The starting design was an 85-residue helical minibinder that lay with its first and third helices against an HxlR-type helix-turn-helix domain protein from Bacteroidota. Structures and binding outcomes alike were computer predictions, with nothing measured.

Target sequence: MATRKSDTVSKQTILALRDAIELLSGKWKFCILNHLRTNGVMRFKDLQEHAKGISPKVLSKELQELEDNLLITRTVNSTKPITVSYSLTEHALESYPVLESLIEFGQKHRDKIKDK

Starting binder: SNEENDRQLFEMFESIRDFLREQVEKSGSPRLAAEMKRVEAAMEKLGDALDAGSPDAVIDDAIEAVVDSMLDFLDAQLEEIDENN

On the binder's first helix, Leu9, Met12 and Ile16 covered a hydrophobic patch that included the target's Leu17, Ile21, Leu24 and Phe30. On the third, Leu71, Leu74 and Leu78 lay along the target helix running from Lys11 to Ile21. Binder Asp6, Asp75 and Asp82 formed salt bridges with target Lys27, Arg18 and Lys11, respectively. Each variant was compared with its parent, the best design up to that point.

## Variant 1: position 2

Changing asparagine 2 to arginine had no predicted effect on binding. At the start of the binder's first helix, Asn2 only grazed target Lys27, Trp28 and Lys52, and arginine grazed just Lys27, so little seemed to be at stake.

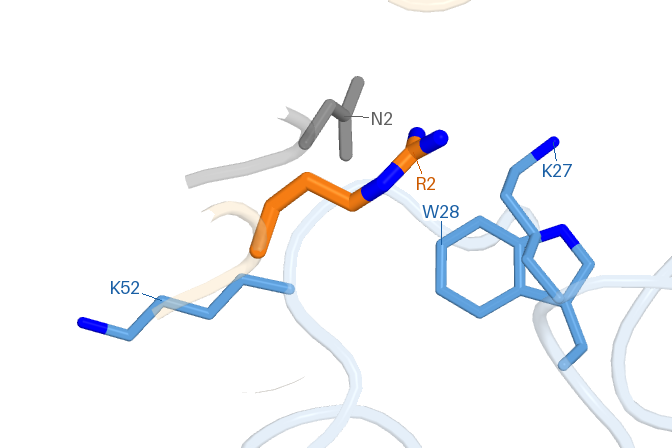
Asparagine 2 to arginine near target Lys27, Trp28 and Lys52, with the old side chain gray, the new one orange and target residues blue. Here and below, any dashes link polar atoms that lie close in one sampled model; a bond that most other predictions lack is treated as absent in the text.

## Variant 2: positions 12 and 23

With methionine 12 changed to phenylalanine and glutamine 23 to tyrosine, computed binding stayed flat. Phe12 kept target Leu24 but traded Phe30 for Leu99 and Ile103, while Tyr23 lost glutamine's contact with target Val9. The patch apparently had room for a ring, though opposing effects could have cancelled.

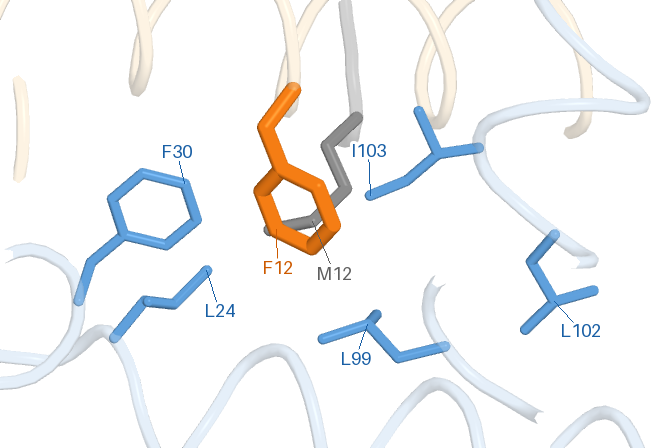
Methionine 12 to phenylalanine among target Leu24, Phe30, Leu99, Leu102 and Ile103.

## Variant 3: positions 8 and 11

Introducing glutamine 8 to methionine and glutamate 11 to alanine left modelled binding steady. Met8 rested on target Phe30 as glutamine had, and Ala11 gave up only a glancing contact with target His109.

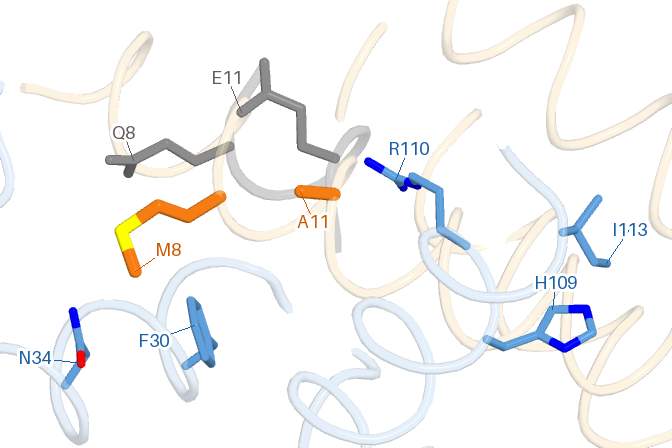
Glutamine 8 to methionine and glutamate 11 to alanine, with target Phe30, His109 and Arg110.

## Variant 4: position 23

Swapped into the parent, glutamine 23 to serine did not alter predicted binding. The shorter side chain no longer reached target Val9, and binder Ser15 gained a hydrogen bond to the backbone of target Leu102. The Val9 contact looked dispensable.

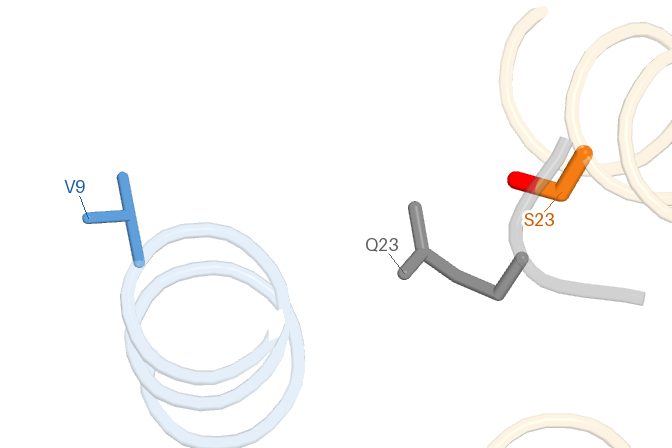
Glutamine 23 to serine beside target Val9.

## Variant 5: positions 8 and 60

Together, glutamine 8 to methionine and aspartate 60 to alanine were predicted to strengthen binding. Met8 still lay on target Phe30. On the third helix, Ala60 packed against target Lys27, where aspartate had made no lasting contact. Binder Asp56 gained a salt bridge to that lysine and Ile63 met target Gly26, although Leu9 and Met70 each lost a contact. Since Met8 had brought no gain in variant 3, Ala60 was the likelier cause, but it was never tested alone. This became the parent.

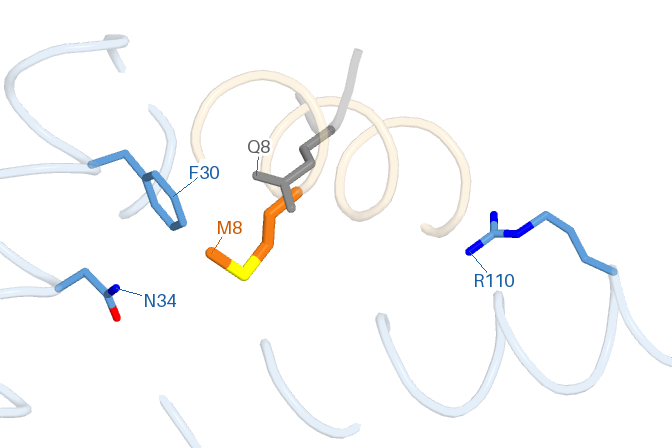
Glutamine 8 to methionine near target Phe30, Asn34 and Arg110.

## Variant 6: position 11

The glutamate 11 to asparagine form was expected to grip the target about as tightly as the parent. Glu11 had only brushed target Arg110, and asparagine made no stable contact, so the charge probably contributed little.

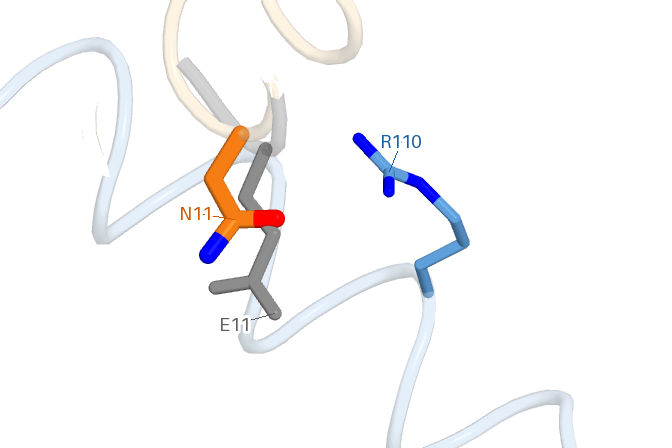
Glutamate 11 to asparagine near target Arg110.

## Variant 7: positions 63 and 77

The predicted effect of isoleucine 63 to valine with glutamine 77 to lysine was favorable. Val63 stayed on target Gly26 but drew back from Lys27, which binder Ile59 now touched. Lys77 lay on target Ile14 as glutamine had. Binder Asn5 gained a hydrogen bond to target Asn34, and Phe19 reached target Ile14. A smaller residue at 63 may have let the helices settle, but neither mutation was isolated. Both were carried forward.

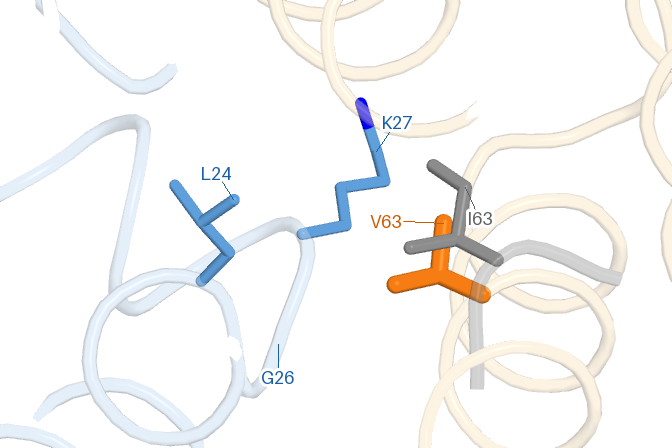
Isoleucine 63 to valine beside target Leu24, Gly26 and Lys27.

## Variant 8: positions 5 and 63

When asparagine 5 to aspartate and valine 63 to tryptophan were applied, computed binding fell sharply. Asp5 lost the hydrogen bond to target Asn34, and binder Met8 left target Phe30. Trp63 added contact with target Lys27 and a hydrogen bond to the Leu24 backbone, but its bulk may have disturbed the fit over Gly26. Either mutation could have been responsible.

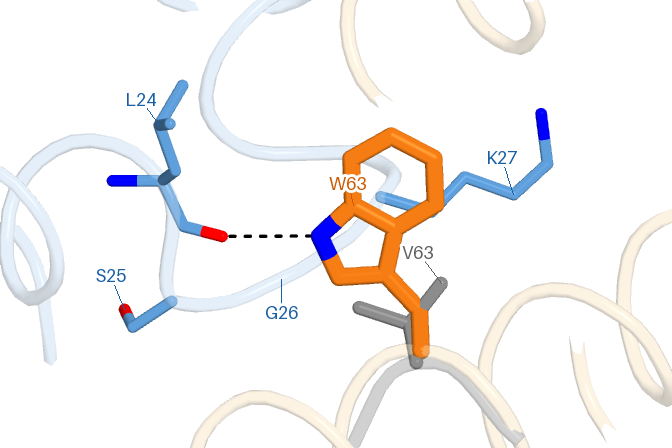
Valine 63 to tryptophan against target Leu24, Ser25, Gly26 and Lys27.

## Variant 9: position 56

Introducing aspartate 56 to glutamate gave looser modelled binding. Both residues packed on target Lys27 and Trp28 and formed the salt bridge to Lys27, so the contacts did not explain the loss. The longer side chain may have been costlier to hold in place.

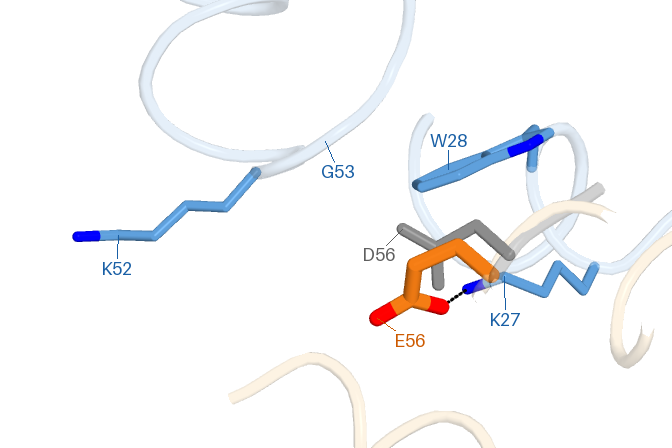
Aspartate 56 to glutamate near target Lys27, Trp28 and Lys52.

## Variant 10: positions 8 and 23

Swapped in together, methionine 8 to isoleucine and glutamine 23 to tryptophan impaired predicted binding. Branched Ile8 kept target Phe30 but lost methionine's reach to Ile103. Gln23 had by now been only skimming the target, whereas Trp23 lay on target Ile14 and Leu17, perhaps displacing binder Phe19, which left Ile14. The two effects could not be separated.

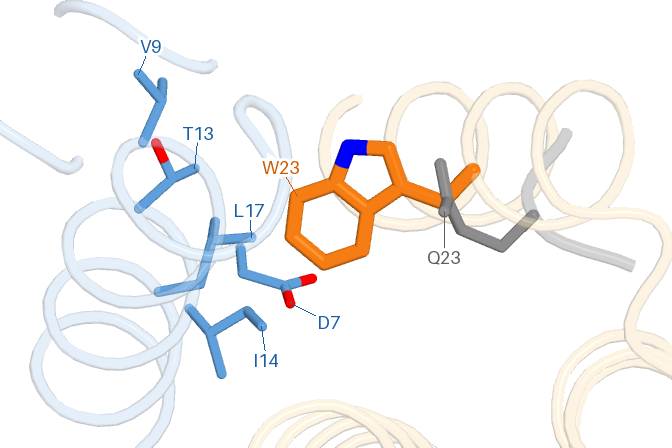
Glutamine 23 to tryptophan near target Val9, Ile14 and Leu17.

## Variant 11: position 63

Valine 63 to glutamine was predicted to weaken binding greatly. Gln63 left target Gly26 for Lys27, hydrogen bonding to its backbone. Binder Asn5, Asp56 and Ile59 lost their contacts with target Asn34, Trp28 and Lys27, respectively, and a new salt bridge from binder Glu14 to target Arg110 did not compensate. This single mutation suggested that the site preferred a compact nonpolar residue.

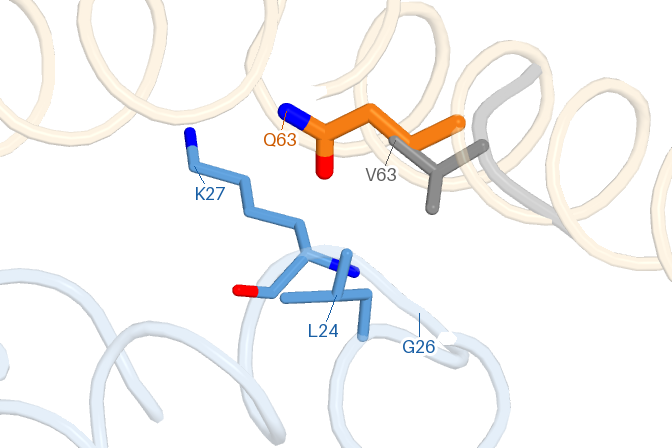
Valine 63 to glutamine beside target Leu24, Gly26 and Lys27.

## Variant 12: positions 56 and 74

The form carrying aspartate 56 to tyrosine and leucine 74 to glycine gripped far less tightly in the model. Tyr56 still lay on target Lys27 and Trp28 but could form no salt bridge. Leu74 had covered target Ile14, Leu17 and Arg18, whereas glycine, which also tends to destabilize helices, scarcely reached Ile14. Both losses plausibly mattered.

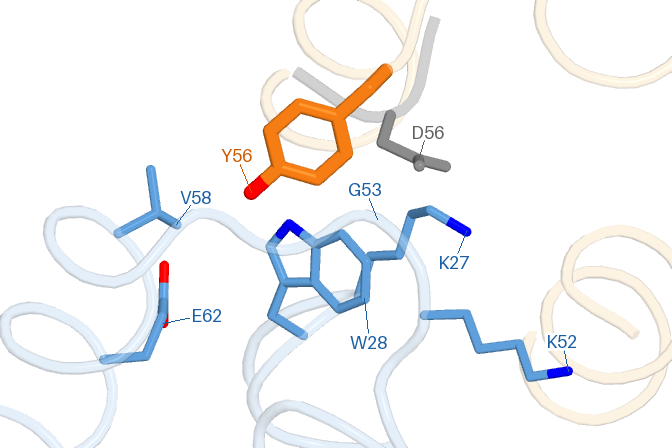
Aspartate 56 to tyrosine near target Lys27, Trp28 and Lys52.

## Variant 13: positions 5 and 61

The computed effect of asparagine 5 to serine with aspartate 61 to alanine was unfavorable. Ser5 lost the hydrogen bond to target Asn34 and merely brushed Phe30 and Cys31. Position 61 had no lasting target contact either way, making serine the likelier, though unproven, cause.

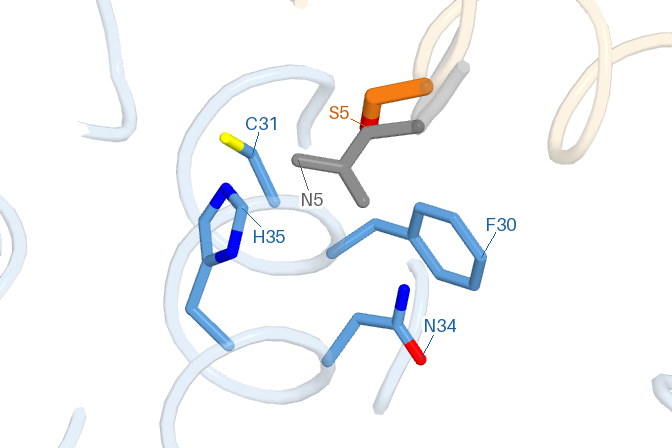
Asparagine 5 to serine near target Phe30, Cys31 and Asn34.

## Variant 14: position 22

With glutamate 22 changed to methionine, predicted binding stayed level. Methionine packed on target Phe105, where glutamate had made no steady contact, but added packing at this edge of the interface apparently counted for little.

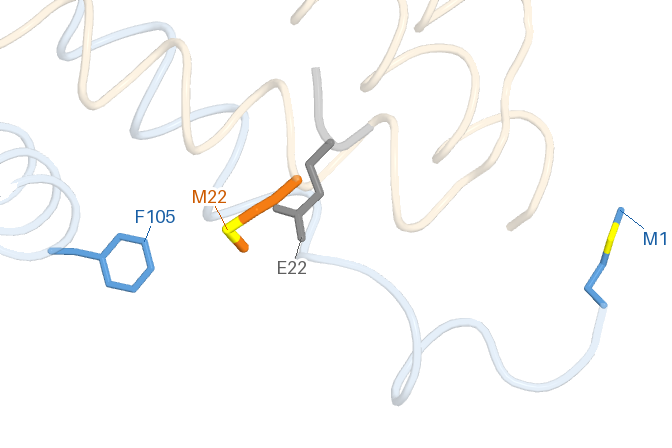
Glutamate 22 to methionine near target Met1 and Phe105.

## Variant 15: position 9

Introducing leucine 9 to methionine loosened modelled binding. Leu9 had sat between target Leu24 and Phe30, while methionine kept Phe30 but exchanged Leu24 for Lys27. Binder Val67 gained contact with target Ile21 and Leu24, yet leucine's branched shape seemed the better fit.

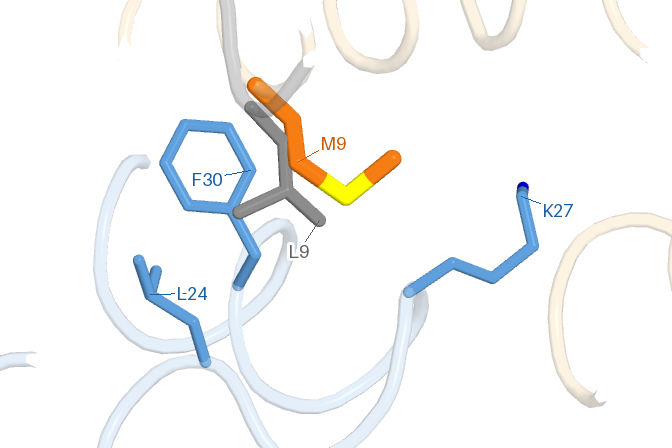
Leucine 9 to methionine among target Leu24, Lys27 and Phe30.

## Variant 16: position 12

Swapped into the parent, methionine 12 to tyrosine boosted predicted binding. Tyr12 kept target Leu24, Leu99 and Ile103 and exchanged Leu102 for Phe30, while binder Glu22 reached target Phe105. The broad ring probably filled the patch better. Phenylalanine had brought no gain in variant 2, but its different parent and accompanying mutation left the hydroxyl's role uncertain. This became the parent.

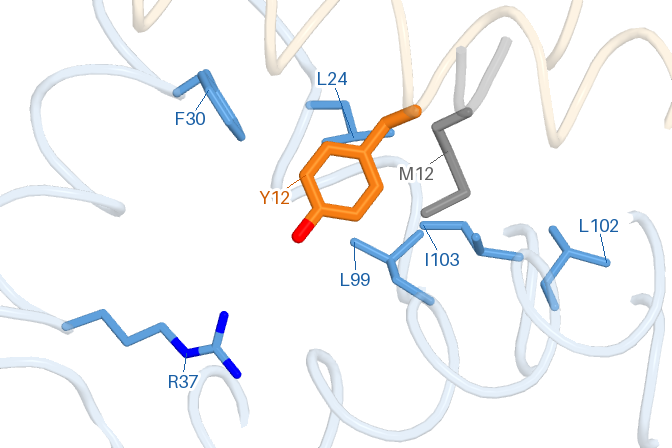
Methionine 12 to tyrosine among target Leu24, Phe30, Leu99 and Ile103.

## Variant 17: position 9

Leucine 9 to alanine was predicted to weaken binding severely. Alanine kept target Phe30 but could not reach Leu24, and binder Asn5 lost its hydrogen bond to target Asn34. Both replacements at position 9 had thus abandoned Leu24, suggesting that this contact mattered.

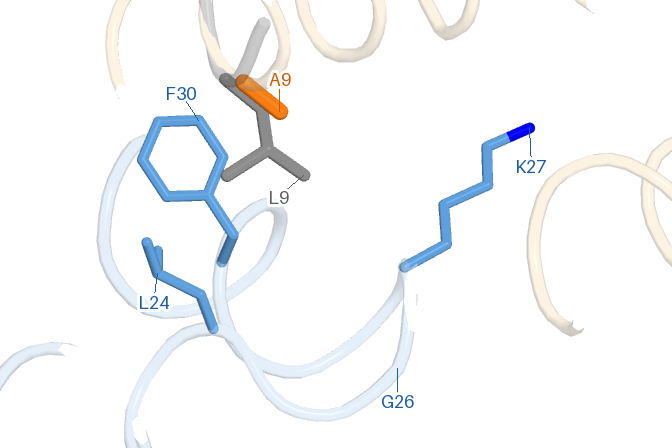
Leucine 9 to alanine near target Leu24 and Phe30.

## Variant 18: positions 63 and 74

The form with valine 63 to lysine and leucine 74 to valine was expected to grip much less tightly. Lys63 lost target Gly26 and brought a positive charge near Lys27, which it only grazed, and binder Asp6 lost its salt bridge there. Val74 kept target Leu17 and Arg18 but not Ile14. Either change may have been costly.

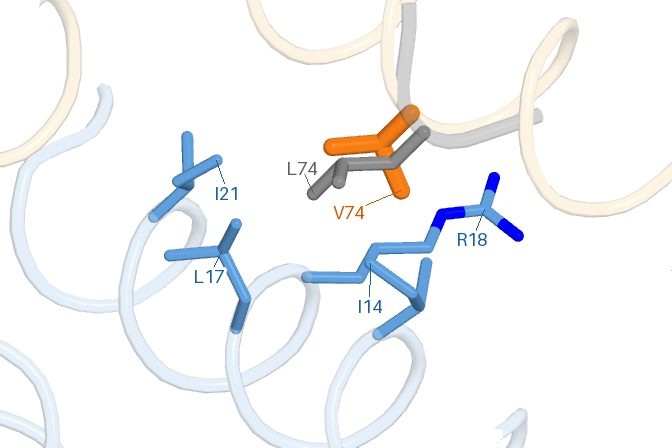
Leucine 74 to valine near target Ile14, Leu17 and Arg18.

## Variant 19: position 78

Leucine 78 to lysine had essentially no predicted effect. Lysine lost target Ile14 but still packed on Lys11 and Leu15, presumably through its long hydrocarbon stem. Binder Ile16, Phe19 and Glu22 also shed contacts without evident cost.

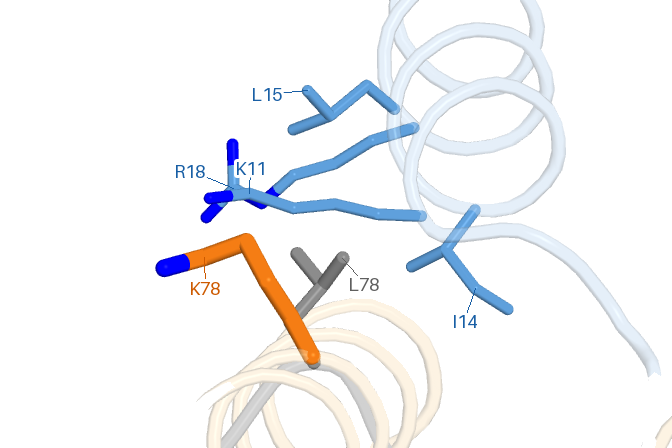
Leucine 78 to lysine near target Lys11, Ile14 and Leu15.

## The resulting design

Variant 16 was the best overall, carrying Met8, Tyr12, Ala60, Val63 and Lys77. Its interface was modelled with confidence, and its predicted binding was far better than that of the starting design.

Final binder: SNEENDRMLFEYFESIRDFLREQVEKSGSPRLAAEMKRVEAAMEKLGDALDAGSPDAVIADAVEAVVDSMLDFLDAKLEEIDENN

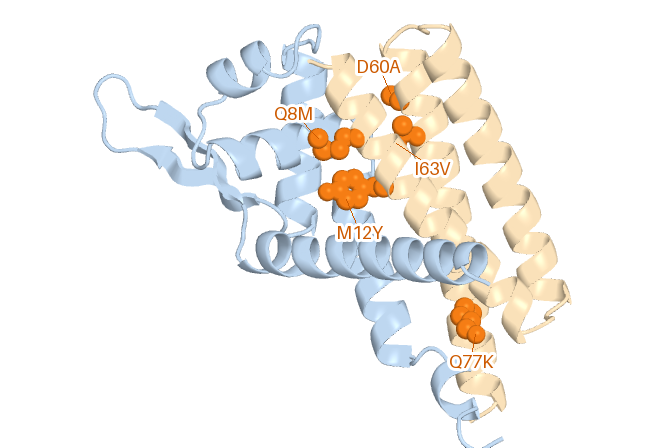
The final complex, with the target pale blue, the binder pale orange and side chains that differ from the start as orange spheres.

The predictions favored well-fitted packing around the target's Leu24 and Phe30, with leucine at binder position 9 and tyrosine at 12. Beside target Gly26 and Lys27, they favored a compact nonpolar residue at 63 and aspartate at 56. On evidence from paired mutations only, they also favored alanine at 60, methionine at 8, asparagine at 5 facing target Asn34, and leucine at 74 over target Ile14 and Leu17. The binder's salt bridges from Asp6, Asp75 and Asp82 remained in the final model, but those residues were never mutated.

Binder positions 2, 11, 22 and 78 tolerated the changes tried, as did 23, with tryptophan there in doubt. The changes to avoid, by these predictions, were long, bulky or charged residues at 63, lengthening Asp56, replacing Leu9 with methionine or alanine, and probably shrinking Leu74 or removing the Asn5 hydrogen bond.